An arginine in one of the target's loops stood out at this site: three acidic side chains of the starting binder lay close enough to engage it. The target was ProX, the prolyl-tRNA editing protein of Photobacterium leiognathi, an enzyme that clears mischarged tRNA. The binder was a 63-residue minibinder of three helices joined by loops. All structures and binding effects described here are computed estimates, and only experiments could confirm them.

Target sequence: MNEVFQLLEQLNITYQRYDHPASVSCEDSAKYLPDNLPGLQLRHLFLRDRKKKQFFLFAYNAERKVCLKKLGIMLGVKGLTMASMEDMKSMLHVESGAVSLLAMMNDTEHKVTAVLDKELQTASHFCGVPNSLTSMLIIANEDWMRFFKHIGCEPVFVDAPPRETERVPGTPRRRTMTETEKEEMTKYSHILS

Starting binder sequence: MSLAGMSEKEFIRNAMAGAQGGPPDVEDLEPTEEAIESMRKYARENPERAKQLIEEIKKKYFQ

Predicted starting complex, target first:
């Protein structure tokens, strides 16, 4: 039993568990979940300032688009940017794809600020990932607050600024690749390898 | 450099967002060179996960 489940059981926190194949993105996970989920699905971003003095785990409703530049201004942070993969492993002890507010239990030195969009403050339930690529938990708001209190995490609630109208209206770049684009995408595979 | 209509930096940024658990809403953040290099190192050390991240980017942006 992993440490997340052990802590939830120690605190008598109940949850609804939904399982899905590994490597499922937020969009793909909806195919394996009921249409009427009893809680908010979230996106998480592990962020920092340019000088690596402040780290933030930002959580918000997965259906929203947030202006992260304005978020940085609200937090008083110069040069808000994504934290590195090394920071994620060292500070949150999570594998790629398993980042969630539950990982705050691993921030024993309290170096990470949990920043929650205000919608989470009034939501009845919202999701957490139990350090797993194949499971999602739905936990009640009051149990989230008990979890945070127990681990010494004091969440900051923000009115996350909406992203302005998309610069290119419409859907993301979901289109058929040209032959040139297919050839260039092979280069992307090598860049990451 | 721009590859398949997506700069190398934009591609790395999308891979970093995917590694954190979802399709990116991170177009307005610029990753640092340190974070880019950290992602490259991660991908070299975790080739199967890197392949998954690339496939997720393809699904998100190309059909």
């Amino acid at each position: 039993m992993n440490e997340v489940f052990q802590l939830l059981e120690q605190l008598n926190i109940t949850y609804q568990r939904y399982d899905h194949p590994a490597s499922v993105s937020c969009e793909d996970s909806a195919k394996y979940l009921p249409d009427n989920l009893p809680g908010l699905q979230l996106r998480h971003l592990f962020l920092r300032d340019r000088k690596k003095k402040q780290f933030f785990l930002f959580a918000y409703n997965a259906e929203r688009k947030v202006c992260l530049k304005k978020l940085g201004i609200m937090l008083g942070v110069k040069g808000l940017t994504m934290a590195s993969m090394e920071d994620m492993k060292s500070m949150l002890h999570v594998e790629s794809g398993a980042v969630s507010l539950l990982a705050m239990m691993n921030d024993t030195e309290h170096k990470v600020t949990a920043v929650l969009d205000k919608e989470l403050q009034t939501a009845s339930h919202f999701c957490g990932v139990p350090n797993s690529l194949t499971s999602m938990l739905i936990i009640a708001n009051e149990d989230w607050m008990r979890f945070f209190k127990h681990i010494g995490c004091e969440p900051v609630f923000v009115d996350a600024p909406p992203r302005e109208t998309e610069r290119v209206p419409g859907t993301p770049r979901r289109r058929t690749m040209t032959e040139t684009e297919k050839e260039e995408m092979t280069k992307y595979s090598h860049i990451l390898s | 450099m721009s590859l398949a209509g997506m700069s190398e930096k934009e591609f790395i940024r999308n891979a970093m967002a995917g590694a954190q658990g979802g399709p990116p809403d991170v177009e307005d953040l610029e990753p640092t060179e340190e974070a880019i290099e950290s992602m490259r190192k991660y991908a070299r050390e975790n080739p199967e996960r890197a392949k998954q991240l690339i496939e997720e980017i393809k699904k998100k942006y190309f059909q």

That arginine is the target's R163. In the starting model the binder's D25, E27 and D28, all in the loop after helix 1, gathered around it, with D25 also bridging to the target's K65. Nearby, the target offered nonpolar surface at L45, L68, M82 and M85, and more positive charge at R48 and K52, which the binder's E34 met from helix 2. At the far edge, helices 1 and 3 lay near the target's M185, Y188 and L192.

### Mutant 1: A4->N, A43->L, E56->A

In the starting binder, A4 in the N-terminal loop packed against the target's E181, A43 on helix 2 against L192, and E56 on helix 3 had no steady partner. Together, the three mutations were predicted to improve binding. N4 kept its place by E181, L43 still met L192, and A56 now rested on the target's V24. Probably more nonpolar surface near L192 and V24 helped, though the three contributions cannot be separated. N4, L43 and A56 were carried into the current lead.

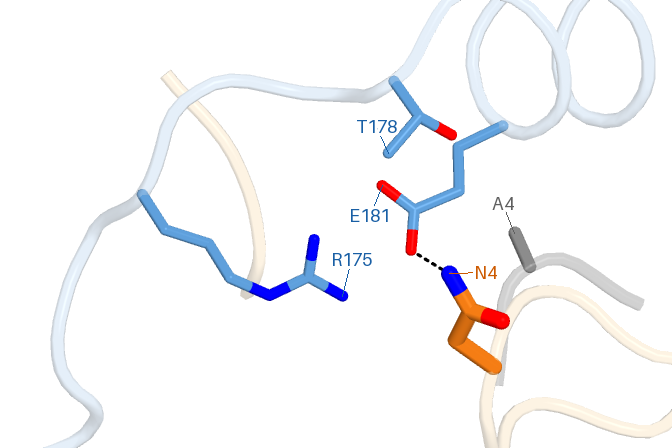
Close-up of A4->N near the target's R175, T178 and E181, with the old side chain gray, the new one orange and the target's residues blue. The close-ups each come from a single predicted structure, whose polar contacts are dashed; only those that persist from model to model count as bonds in the text.

### Mutant 2: D28->G, L29->K, R49->F

D28 in the acidic loop bonded through its side chain to the backbone of L68 and formed a salt bridge with R163. Its neighbor L29 packed on L68 and T81, while R49 on helix 3 hydrogen-bonded to S96 and lay against V24. Introduced into the binder together, these mutations gave a predicted affinity that was severely compromised. The model no longer settled on one placement, so no new contacts could be read. A negative charge, a nonpolar side chain and a positive charge were all removed from places that used them, a likely but undivided cause. The current lead stood.

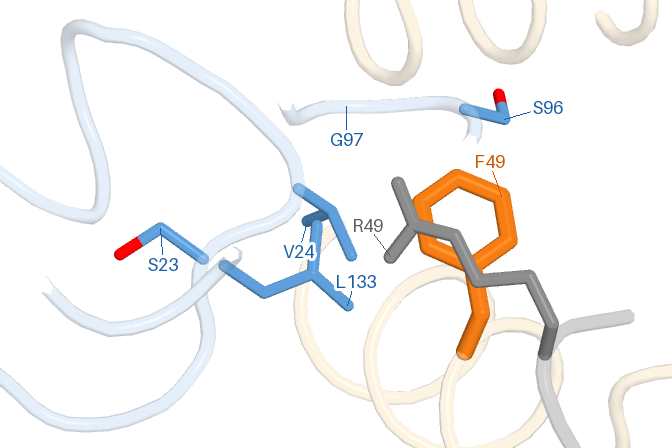
Close-up of R49->F, with the target's S23, V24, S96, G97 and L133.

### Mutant 3: M6->F, R44->K

M6, in the N-terminal loop, had no steady contact, and R44 on helix 2 only grazed L192. Predicted binding strength for this double mutant seemed about level with that of the current lead. F6 found M185 and K44 lay against I191, but L3 let go of M185. The new contacts may simply have offset the lost one. Neither mutation was kept.

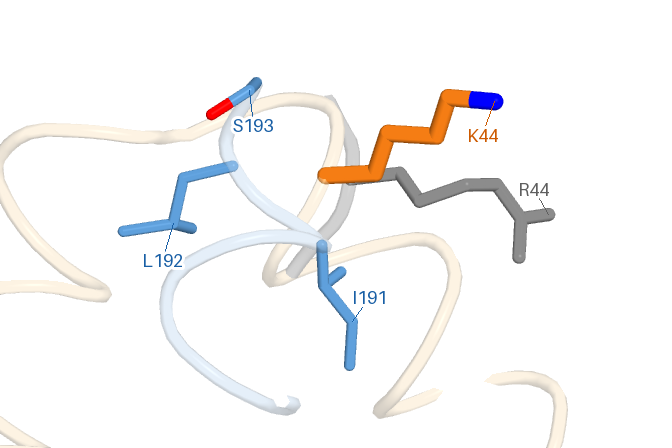
Close-up of R44->K, with the target's I191, L192 and S193.

### Mutant 4: A17->Y, V26->E, E27->H

A17 on helix 1 lightly met M82. In the acidic loop, V26 packed on L68 and M82, and E27 held a salt bridge with R163. With all three mutations introduced, the computed verdict for binding was essentially no change. Y17 now packed on L68 and M82, E26 formed a salt bridge with R163, and H27 scarcely reached that arginine. The negative charge had in effect moved one position along the loop, which may explain the balance. The current lead was retained unchanged.

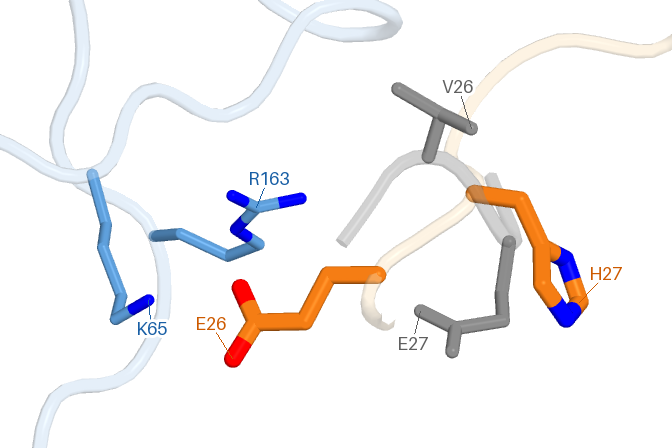
Close-up of V26->E and E27->H, with the target's K65 and R163.

### Mutant 5: M1->E, E34->Y, L43->F

M1 brushed E184 and Y188 at the start of the chain. E34 on helix 2 made salt bridges with R48 and K52, although the target's D87 brought a like charge close by. L43, further along that helix, packed on L192. Predicted affinity after the three mutations stood far below that of the current lead. No dependable placement emerged, so the new side chains could not be assigned partners. Losing the charge opposite R48 and K52 is one plausible cause, but this mutant could not set it apart from the other two changes. All three were dropped.

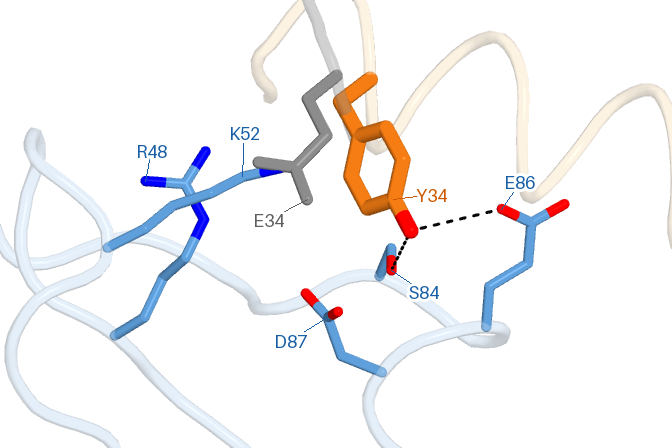
Close-up of E34->Y, with the target's R48, K52, S84, E86 and D87.

### Mutant 6: Y61->F

Y61, near the end of helix 3, made only light contact with R173 and R175. Against the target, this mutant was predicted to perform about on par with the current lead. F61 still grazed R173, and L3 lost its packing on M185. The mutation removed a hydroxyl but kept the aromatic ring, a small change at a lightly used position. Y61 stayed.

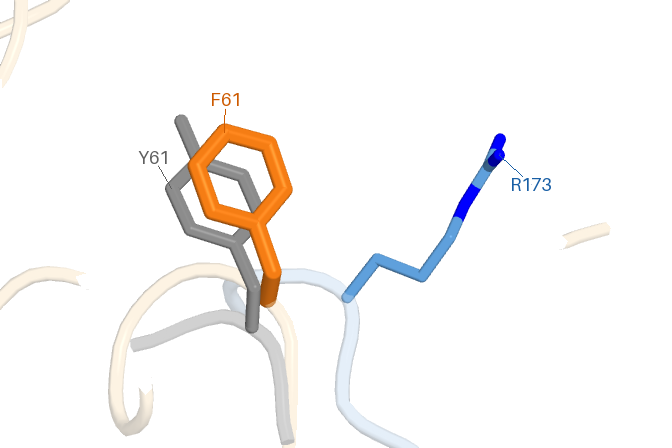
Close-up of Y61->F beside the target's R173.

### Mutant 7: F11->Y, A19->V

F11 on helix 1 packed on Y188. A19, at the end of the same helix, sat against M85, while its backbone hydrogen-bonded to S96 and G97. The pair of mutations was predicted to weaken binding. Y11 had no steady partner, and V19 merely touched L133, without the earlier contacts. R49 also lost S96, though Y42 gained a side-chain hydrogen bond to that residue's backbone. The larger side chain at position 19 may have crowded a close approach, but Y11 could share the blame. F11 and A19 remained in the current lead.

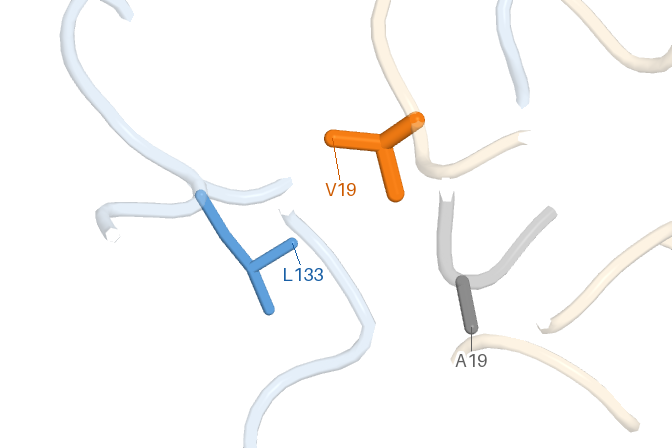
Close-up of A19->V, with the target's L133.

### Mutant 8: N4->H

N4, carried forward from the first mutant, packed on E181 from the N-terminal loop. Introduced into the binder, H4 gave a predicted affinity that was broadly conserved. It packed on the same glutamate. Both side chains are polar and could occupy this spot, which fits the similar result. N4 was kept.

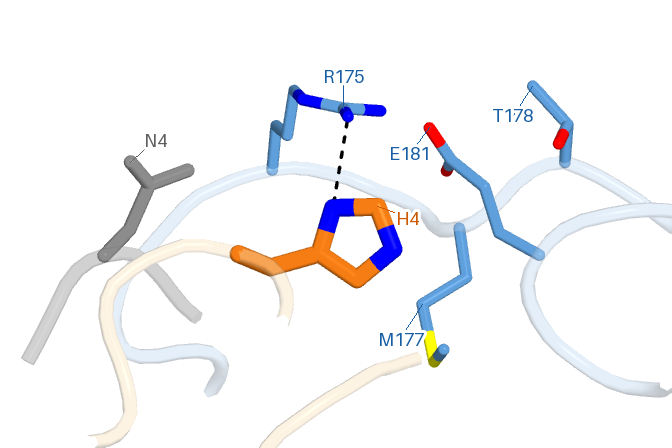
Close-up of N4->H, with the target's R175, M177, T178 and E181.

### Mutant 9: S2->R

S2, next to the start of the chain, had no steady contact with the target. Modelled binding strength for the R2 mutant seemed about level with that of the current lead. R2 found no steady partner either. Elsewhere F11 gained M185, while G22 lost a backbone hydrogen bond with V24. A side chain without a partner, before and after, would be expected to matter little. S2 stayed.

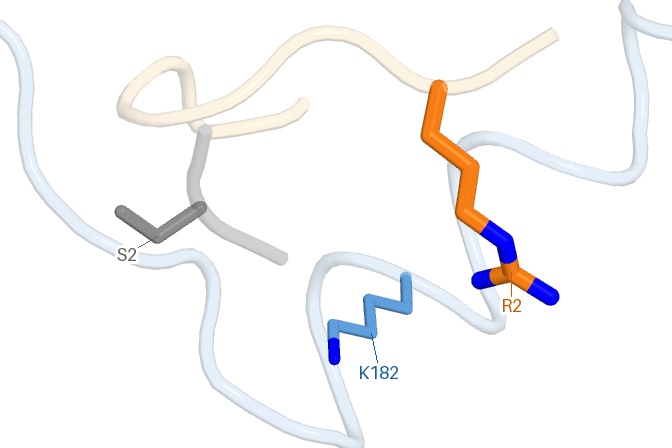
Close-up of S2->R, with the target's K182.

### Mutant 10: L43->F

L43 on helix 2 packed on L192. This time its replacement by phenylalanine was tested alone. The computed verdict for binding was marked impairment, far below the current lead. The binder again had no settled placement, so F43 could not be given a contact. Both side chains are nonpolar, so the size and shape of the aromatic ring are the likelier problem. This single mutation was enough for a large predicted loss, so it could also account for much of the result in mutant 5. L43 was retained.

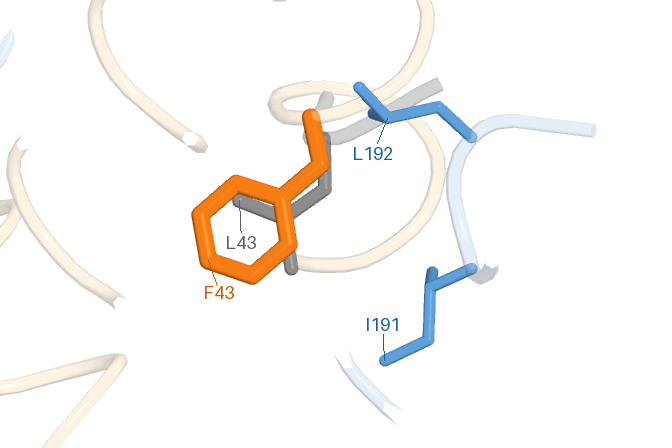
Close-up of L43->F, with the target's I191 and L192.

### Mutant 11: D25->A

D25 opened the acidic loop and packed on R163, with K65 also nearby. Predicted affinity after its replacement by alanine stood far below that of the current lead. The model gave no trustworthy placement for A25. Alanine carries no charge to set against R163 or K65, which probably explains much of the loss. D25 stayed.

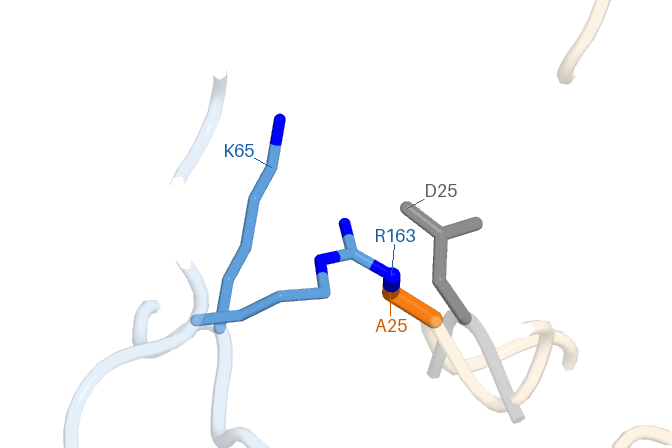
Close-up of D25->A, with the target's K65 and R163.

### Mutant 12: E8->M, R44->L, K59->Y

E8 on helix 1 touched Y188 lightly, and R44 on helix 2 did the same with L192. On helix 3, K59 made a salt bridge with the target's own D28, with the target's K31 a like charge nearby. The triple mutant was predicted to perform worse than the current lead. M8 and Y59 had no steady partners, though L44 packed on I191. Loss of the salt bridge to the target's D28 is the clearest candidate, but the mutations were not tested apart. None was adopted.

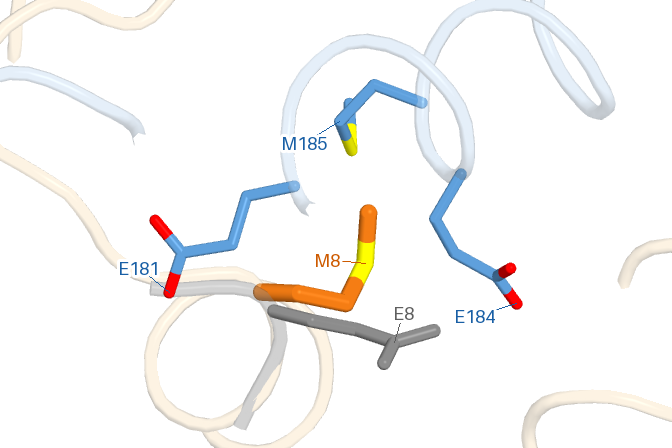
Close-up of E8->M, with the target's E181, E184 and M185.

### Mutant 13: F11->Y, P23->K, L43->Y

F11 packed on Y188 and L43 on L192. P23, in the loop after helix 1, lay against S25, and its backbone hydrogen-bonded to R43. This combination was predicted to weaken binding greatly. No stable arrangement was found from which to read contacts. K23 would bring positive charge toward R43, and Y43 puts another aromatic ring at position 43; either could have contributed. The current lead was unchanged.

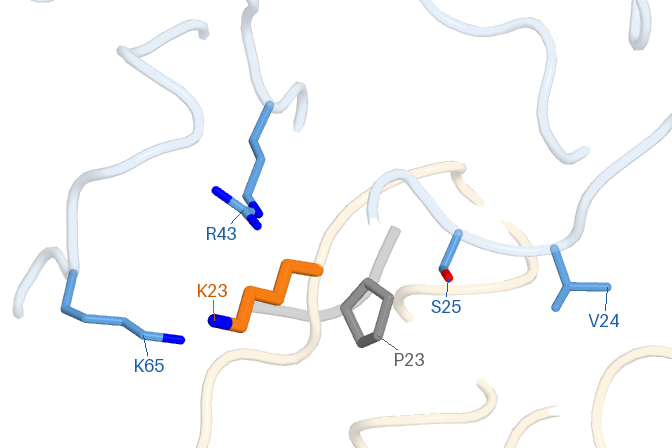
Close-up of P23->K, with the target's V24, S25, R43 and K65.

### Mutant 14: A17->I, M39->F, Y42->F

A17 on helix 1 lightly met M82. On helix 2, M39 packed on M85, and Y42 on M85 and S96. With all three replaced, modelled affinity was heavily compromised. The binder's position could not be resolved, leaving no contacts to compare. Changing side-chain size at two positions and removing a hydroxyl at the third may have disturbed the fit around these methionines, but no one mutation can be singled out. The original residues stayed.

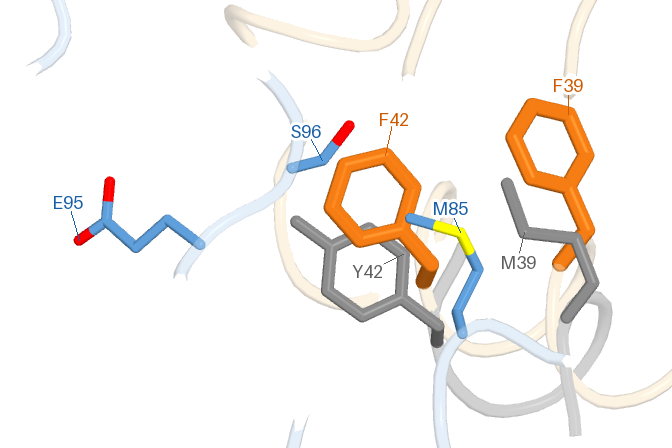
Close-up of Y42->F and M39->F, with the target's M85, E95 and S96.

### Mutant 15: P24->V

P24, beside P23 in the loop after helix 1, packed on L45. Predicted binding strength for the V24 mutant seemed higher than for the current lead. V24 itself had no steady contact. Instead, the backbones of G21 and G22 hydrogen-bonded with that of H44, and Q20's side chain reached the backbone of A83. Proline restricts the backbone, so its removal may have let the loop settle differently. V24 joined the current lead.

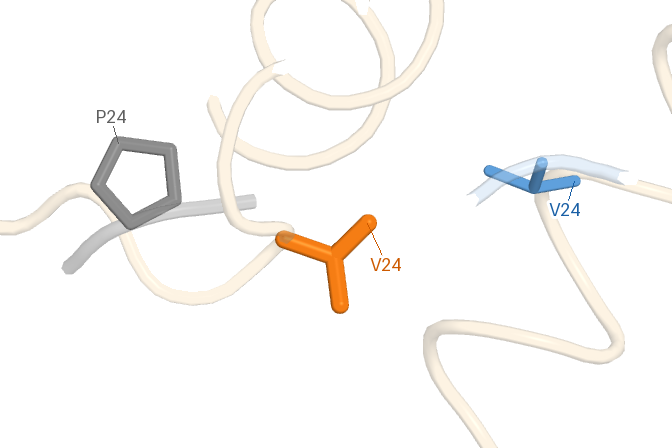
Close-up of P24->V, with the target's V24.

### Mutant 16: T32->Q, Y61->W

T32, just before helix 2, hydrogen-bonded to R48, and Y61 on helix 3 made light contact with R173, R174 and R175. With both mutations introduced, the predicted verdict for binding was improvement. Q32 kept R48 and also packed on R50, while W61 packed on R167. The whole pose shifted: E10 gained a salt bridge with R173, but D25 lost its bridge to K65. The longer Q32 and larger aromatic W61 may each have added contact, with the credit unresolved. Both entered the current lead.

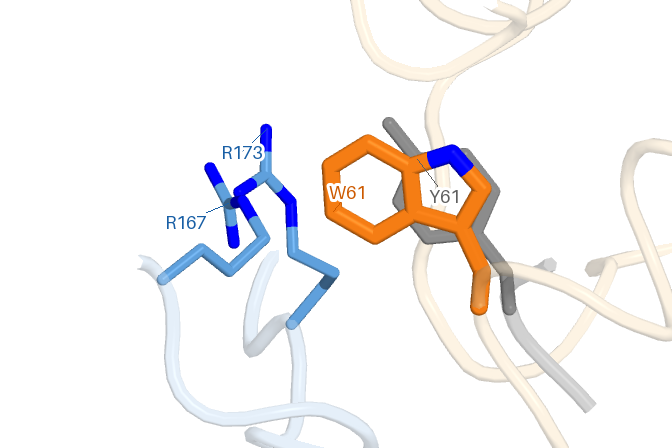
Close-up of Y61->W, with the target's R167 and R173.

### Mutant 17: P23->F

P23 packed on R43 and L45 from the loop after helix 1. Predicted affinity after its replacement by phenylalanine stood far below that of the current lead. F23 turned up against the target's V24, and the pose shifted again. E10 lost R173, Q20 lost the backbone of A83, and G21 lost H44. The bulky ring probably fitted poorly where the compact proline had sat. P23 was retained.

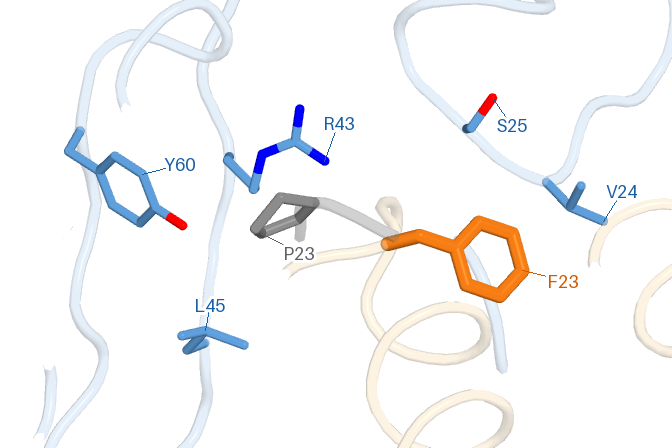
Close-up of P23->F, with the target's V24, S25, R43, L45 and Y60.

### The overall best

Mutant 16 remained the overall best, predicted to bind far better than the starting binder. It carried A4->N, A43->L, E56->A, P24->V, T32->Q and Y61->W.

Final binder sequence: MSLNGMSEKEFIRNAMAGAQGGPVDVEDLEPQEEAIESMRKYLRENPERAKQLIEAIKKKWFQ

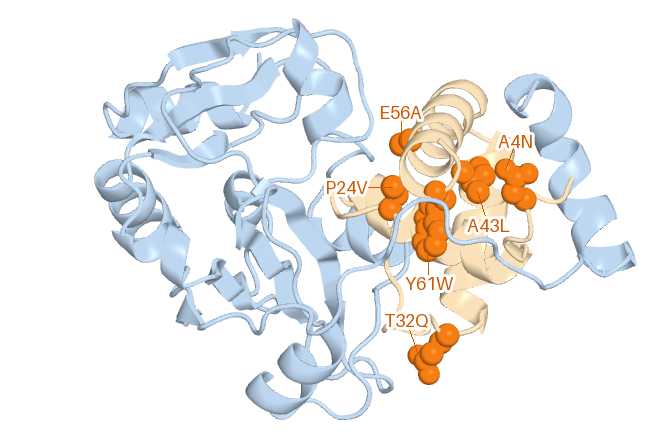
The whole final complex, with the target pale blue, the binder pale orange and the side chains that differ from the start shown as orange spheres.

### What this target wants from a binder

The predictions favor negative charge in the loop after helix 1, facing the target's R163 and R167. D25 has the clearest support, since alanine there was costly on its own. Positions 26 and 27 looked more flexible, provided an acid remained between them. D28 and L29 anchor the same loop at L68 in the final model, but they were changed only alongside R49, so their separate worth is unknown.

Position 43 favors leucine: phenylalanine alone was predicted to be very harmful, and tyrosine fared badly in company. P23 is best left as a compact proline, while valine suits position 24. Small A19 and nonpolar M39 and Y42 belong beside M85, though the evidence against replacing them comes only from combined mutations. The same caution applies to E34 opposite R48 and K52, to R49 near S96, and to K59 with the target's D28.

At position 32, a longer polar side chain that reaches R48 and R50 is favored, and at 61 a large aromatic near R167, though these were tested together. Positions 2 and 4 appear forgiving. Above all, the predictions advise against removing the acid at 25 or forcing aromatic bulk into positions 23 and 43.